# Minibinder variants against pyridoxamine 5'-phosphate oxidase

The binder covered a surface of bacterial pyridoxamine 5'-phosphate oxidase made up of helices, a stretch of strand and neighbouring loops. It was a 93-residue helical minibinder, and each variant was made from the running best and compared with it. All structures and outcomes here were computed from models of the interface, not measured.

Target sequence: MSSLSMTRSEREAFLAALHVGVISIEEPGRGPLTVPIWYDYVPGGELWVITERSSRKGRLLAVGKRISLAAQSEQVPYQYVSVEGPITSIEPADRERDTRPMAHRYLGREFGDQYVAATAGERDAGESVVVRMRPERWLTVDYKKQFQL

Starting binder sequence: SKEFYDALKKVFKVFANKDSTPEEVIQALRDFRAALNKVIPQLSKDQLYQFSYQLFVASADFVVEKVEDDPKAKEELLGEAAKAIQDLQNALQ

## 1. Glutamate 65 to asparagine

The starting design had no reliable placement on the target, so the contacts of its Glu65, in helix 3, were unknown. Substituting asparagine appeared to compromise predicted binding. The variant could not be placed either, leaving the lost negative charge as only a possible cause.

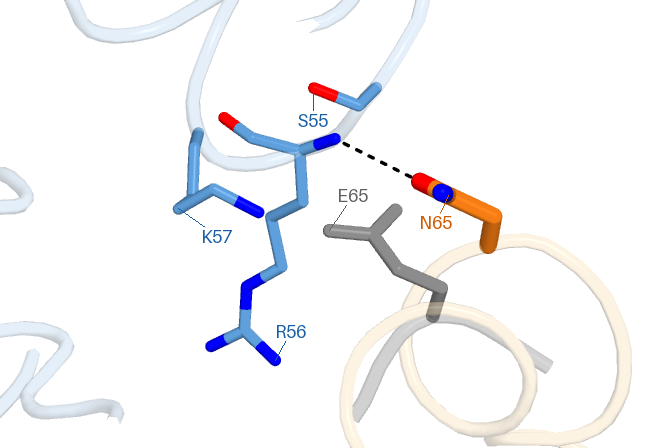
Glutamate 65 to asparagine, with the old side chain gray, the new one orange and target Ser55, Arg56 and Lys57 blue. Each close-up shows one of several predicted models, with close polar atoms joined by dashes; only those that persist from model to model count as bonds in the text.

## 2. Glutamate 65 to glycine

The same glutamate was changed to glycine. Predicted binding weakened relative to the running best. The pose stayed uncertain, but glycine removes the charge and tends to loosen helices, and either could have mattered.

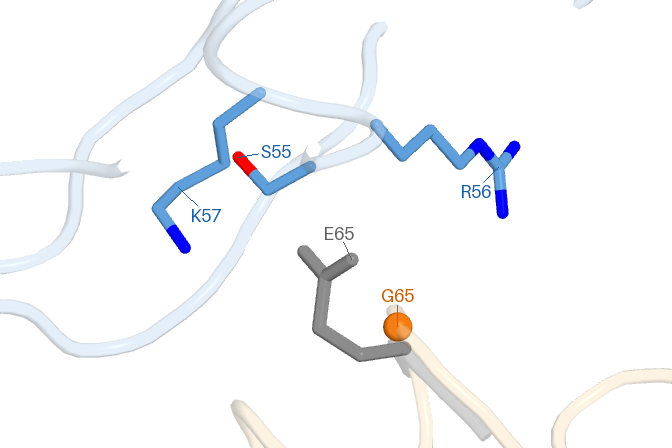
Glutamate 65 to glycine, with target Ser55, Arg56 and Lys57.

## 3. Phenylalanine 4 to valine

Binder Phe4, a helix 1 residue whose partners were also unknown, became valine. This variant was predicted to bind about as strongly as the running best. No dependable pose emerged to explain the tolerance.

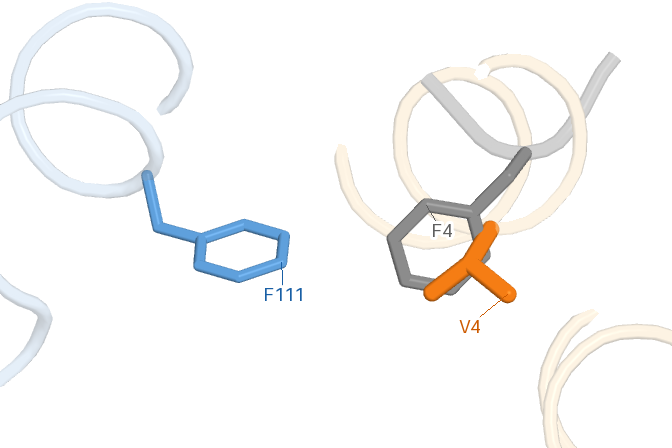
Phenylalanine 4 to valine, with target Phe111.

## 4. Glutamine 54 to isoleucine and alanine 60 to lysine

Both positions lay in binder helix 3, with no contacts yet assignable. Together, the substitutions lowered predicted affinity. The placement remained unresolved and neither could be blamed alone. The starting design was still the running best.

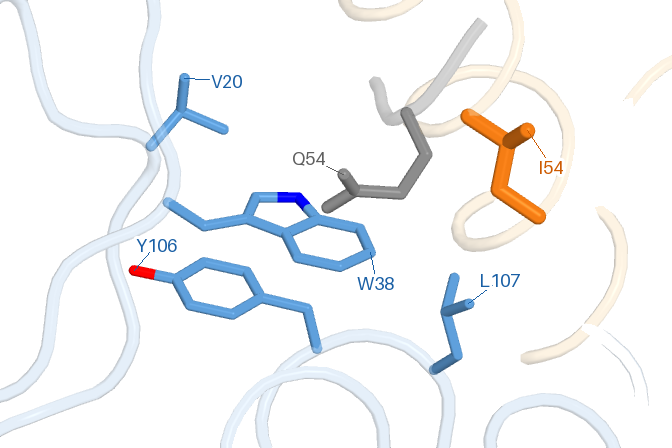
Glutamine 54 to isoleucine, with target Val20, Trp38, Tyr106 and Leu107.

## 5. Phenylalanine 56 to tyrosine

This substitution added a hydroxyl to binder Phe56 in helix 3, whose contacts were unknown. It appeared to boost predicted binding greatly, and the variant became the running best. The binder now took a definite pose, with Tyr56 against target Val20 and Pro36. A ring with a polar tip may have suited a partly exposed nonpolar patch, but these contacts did not explain so large a gain.

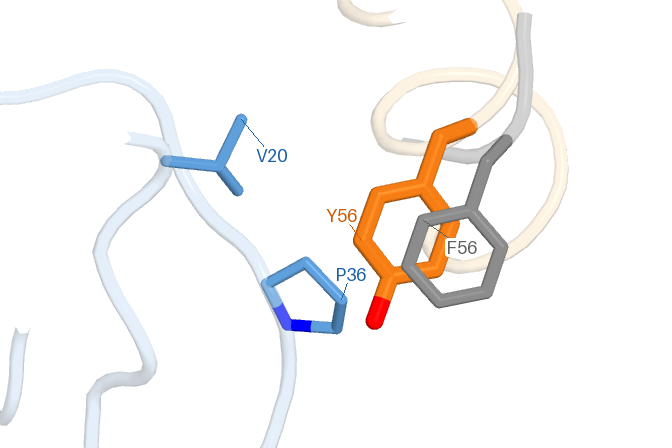
Phenylalanine 56 to tyrosine, with target Val20 and Pro36.

## 6. Alanine 16 to aspartate and glutamine 54 to valine

Binder Ala16, in helix 1, rested on target Thr119 and Glu122, while Gln54 met target Trp38 and Leu107. With both substitutions, modelled binding weakened.

Val54 kept the same partners. Asp16 touched target Thr119 and formed a salt bridge with Arg123, but target Glu122 lost its packing with binder Lys13 and its hydrogen bond to binder Asn17. An acid so near Glu122 may have unsettled that area, though the valine could also have contributed.

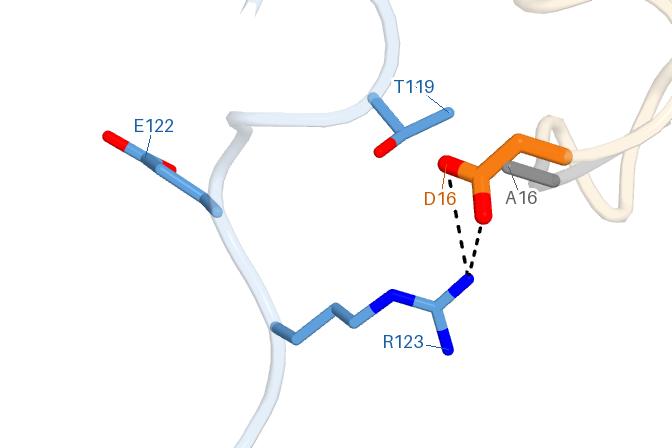
Alanine 16 to aspartate, with target Thr119, Glu122 and Arg123.

## 7. Lysine 13 to phenylalanine

Binder Lys13, in helix 1, lay against target Ala118 and Glu122, forming a salt bridge with the latter. The phenylalanine variant was predicted to bind far more weakly than the running best. It had no trustworthy pose, plausibly because a bulky, uncharged ring could not replace the charge pair.

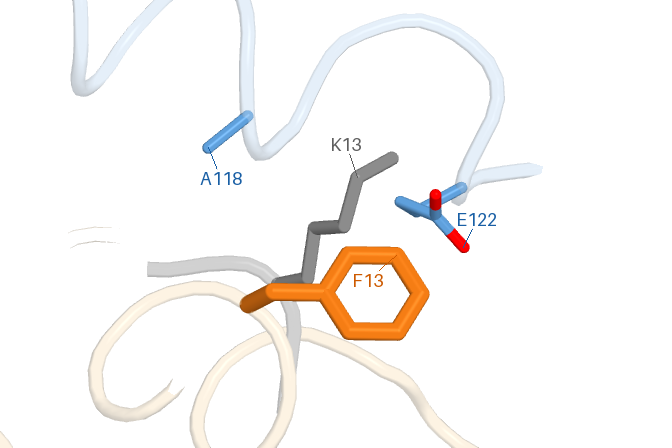
Lysine 13 to phenylalanine, with target Ala118 and Glu122.

## 8. Phenylalanine 12 to leucine and glutamine 50 to phenylalanine

Binder Phe12, in helix 1, sat among target Leu107, Gln114, Tyr115 and Ala118. Binder Gln50, in helix 3, touched target Tyr106 and Leu107. The paired substitutions sharply lowered predicted affinity, and the placement became uncertain. Lost packing at position 12 or crowding at position 50 could have been responsible.

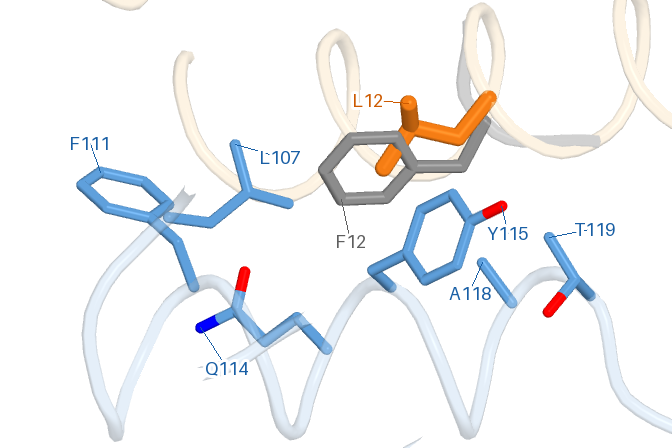
Phenylalanine 12 to leucine, with target Leu107, Phe111, Gln114, Tyr115, Ala118 and Thr119.

## 9. Tyrosine 5 to isoleucine

Binder Tyr5, in helix 1, hydrogen-bonded to target Glu110 and lay against it, Phe111 and Gln114. Isoleucine appeared neutral in the prediction and was not kept. It touched only target Phe111, suggesting that the tyrosine's hydrogen bond added little.

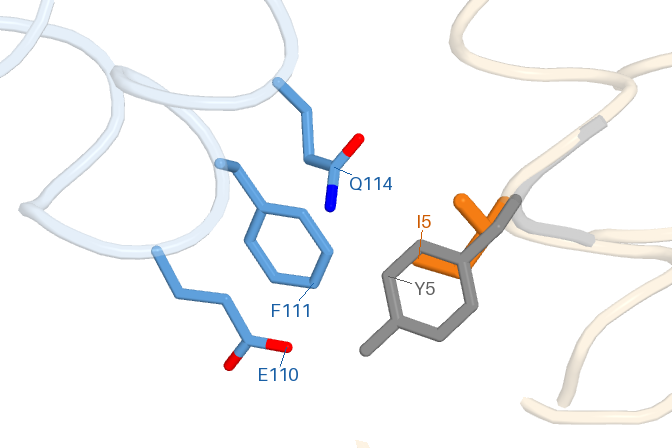
Tyrosine 5 to isoleucine, with target Glu110, Phe111 and Gln114.

## 10. Glutamate 65 to aspartate

In the running best, binder Glu65 touched target Ser55 and Arg56 and hydrogen-bonded to the Arg56 backbone. With aspartate, predicted binding was essentially unchanged, and the running best stood. The shorter acid kept the charge, the Ser55 contact and the hydrogen bond, which probably sufficed, even though binder Asp61 came near the like-charged target Glu52.

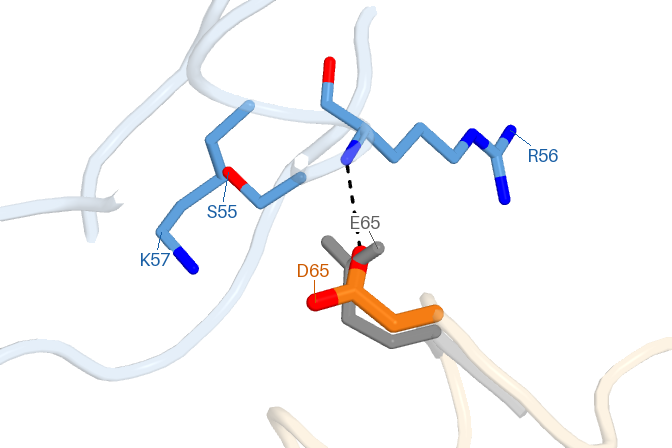
Glutamate 65 to aspartate, with target Ser55, Arg56 and Lys57.

## 11. Glutamine 50 to threonine and glutamate 65 to arginine

Binder Gln50 met target Tyr106 and Leu107, and binder Glu65 met target Ser55 and Arg56. The double variant was predicted to bind far more weakly and could not be placed reliably. Arginine may have been repelled by target Arg56 and Lys57, consistent with the earlier costs of removing this acid, but the threonine's share was unknown.

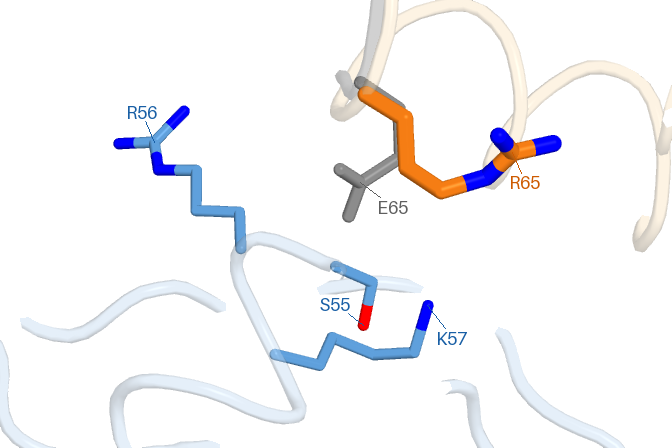
Glutamate 65 to arginine, laid onto the earlier design's pose, with target Ser55, Arg56 and Lys57.

## 12. Glutamine 54 to tyrosine

Binder Gln54 lay against target Trp38 and Leu107. Tyrosine raised predicted affinity by a large margin, giving a new running best. It retained both partners and also reached target Tyr115. A long aromatic side chain probably filled this largely nonpolar area better than glutamine, offering a reach that the isoleucine and valine of earlier paired variants lacked.

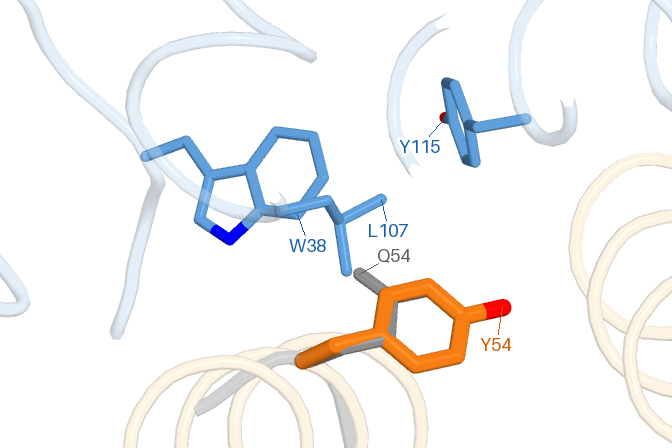
Glutamine 54 to tyrosine, with target Trp38, Leu107 and Tyr115.

## 13. Phenylalanine 51 to valine and tyrosine 56 to isoleucine

In binder helix 3, Phe51 touched target Leu107 and Phe111, and Tyr56 covered target Val20 and Pro36. The pair appeared neutral for predicted binding and was not carried forward.

Val51 kept only Phe111 and Ile56 only Pro36. Contacts elsewhere came and went, and additions such as a hydrogen bond from binder Gln47 to target Glu110 may have offset the losses. In this setting, tyrosine at position 56 seemed replaceable.

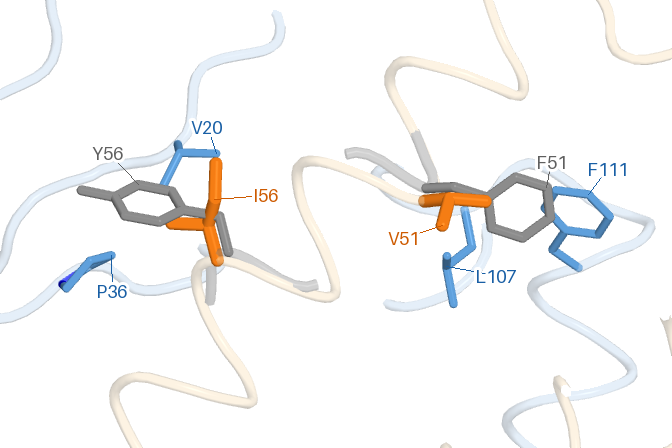
Tyrosine 56 to isoleucine and phenylalanine 51 to valine, with target Val20, Pro36, Leu107 and Phe111.

## 14. Alanine 60 to leucine

Binder Ala60 rested on target Pro36. With leucine, computed binding stayed about level, so alanine was retained. The larger side chain met the same proline and found no further partner, suggesting that there was room here but little to gain.

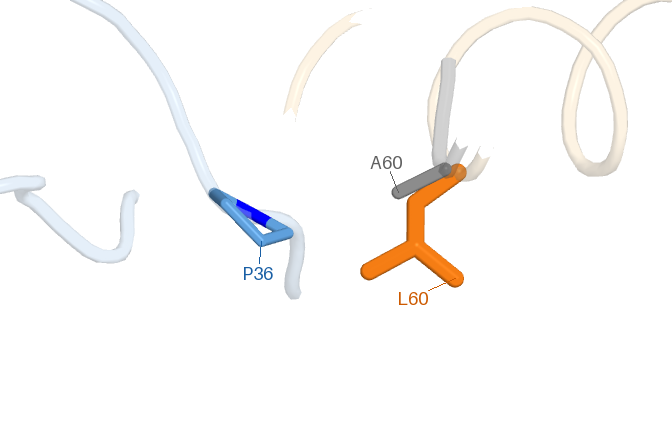
Alanine 60 to leucine, with target Pro36.

## 15. Valine 64 to lysine

Binder Val64, in helix 3, only grazed target Leu33, Val35 and Arg56. The lysine variant was predicted to bind far more weakly than the running best. Lys64 made fuller contact with Leu33 and Val35 but brought its positive charge close to Arg56, and repulsion likely outweighed the packing.

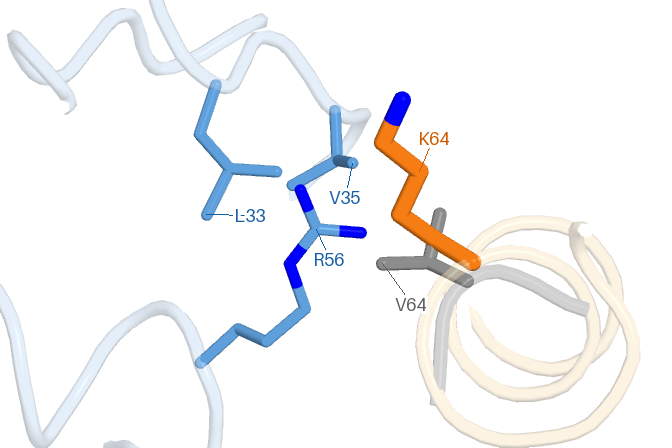
Valine 64 to lysine, with target Leu33, Val35 and Arg56.

## 16. Phenylalanine 12 to valine

Binder Phe12, still among target Leu107, Gln114, Tyr115 and Ala118, was this time changed alone. Valine lowered predicted affinity steeply. It reached only Tyr115 and Ala118, and binder Val57 also lost touch with target Ile37. The small, branched side chain probably left empty much of the space that the ring had filled.

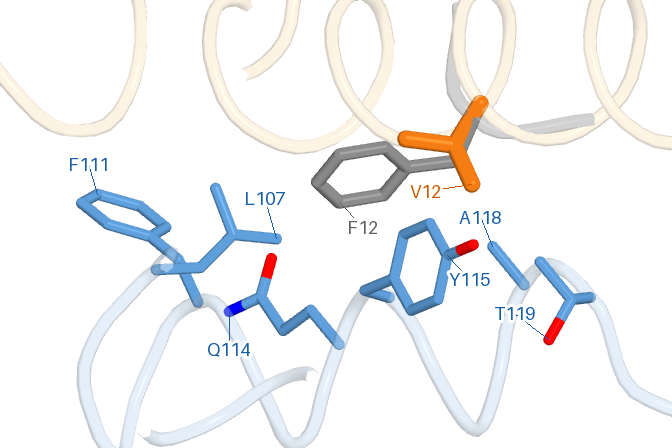
Phenylalanine 12 to valine, with target Leu107, Phe111, Gln114, Tyr115, Ala118 and Thr119.

## 17. Lysine 9 to threonine and glutamate 65 to aspartate

Binder Lys9, in helix 1, touched target Ala118, while binder Glu65 held its contacts with target Ser55 and Arg56. The two substitutions appeared to boost predicted binding, and both entered the running best.

Thr9 hydrogen-bonded to target Gln114, and Asp65 kept the Ser55 contact and the bond to the Arg56 backbone. Gln114 also gained a backbone hydrogen bond with binder Tyr5 and packing from binder Leu8, while binder Val64 settled against target Arg56. Tyr5 lost its bond to target Glu110 and its contact with Phe111. Since aspartate alone had been neutral, a closer fit around Gln114 was a plausible cause, although threonine was never tested alone.

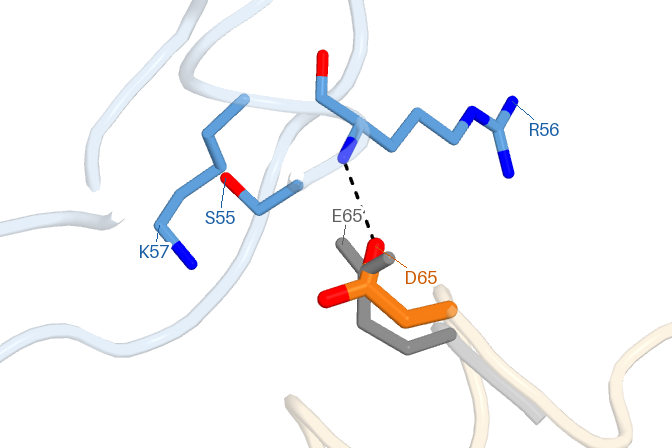
Glutamate 65 to aspartate, with target Ser55, Arg56 and Lys57.

## The resulting design

Variant 17 was the overall best, with a confidently modelled interface and far better predicted binding than the start. It carried lysine 9 to threonine, glutamine 54 to tyrosine, phenylalanine 56 to tyrosine and glutamate 65 to aspartate.

Final binder sequence: SKEFYDALTKVFKVFANKDSTPEEVIQALRDFRAALNKVIPQLSKDQLYQFSYYLYVASADFVVDKVEDDPKAKEELLGEAAKAIQDLQNALQ

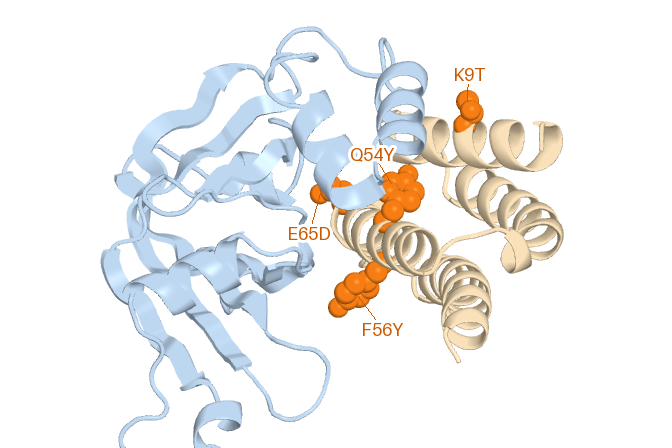
The whole final complex, with the target pale blue, the binder pale orange and the side chains that differ from the start as orange spheres.

## What this target wanted from a binder

The predictions favored large aromatic side chains at binder positions 12 and 54, where phenylalanine and tyrosine both met target Leu107 and Tyr115. Over target Val20 and Pro36, they preferred tyrosine to phenylalanine at position 56, although isoleucine was later tolerated alongside valine 51. Positions 5 and 60 accepted aliphatic replacements without a predicted gain.

Around this core, the predictions favored complementary polar groups: lysine at binder position 13 opposite target Glu122, either acid at 65 beside target Arg56 and, more tentatively, threonine at 9 facing target Gln114. In the final model, binder Asp61 also formed a salt bridge with target Lys57, and binder Glu68 with target Arg30 and Arg56, though neither position was varied.

The changes to avoid, by these predictions, were shrinking binder Phe12, trading Lys13 for a nonpolar ring, removing the acid at 65, and placing positive charge near target Arg56, most clearly at binder position 64.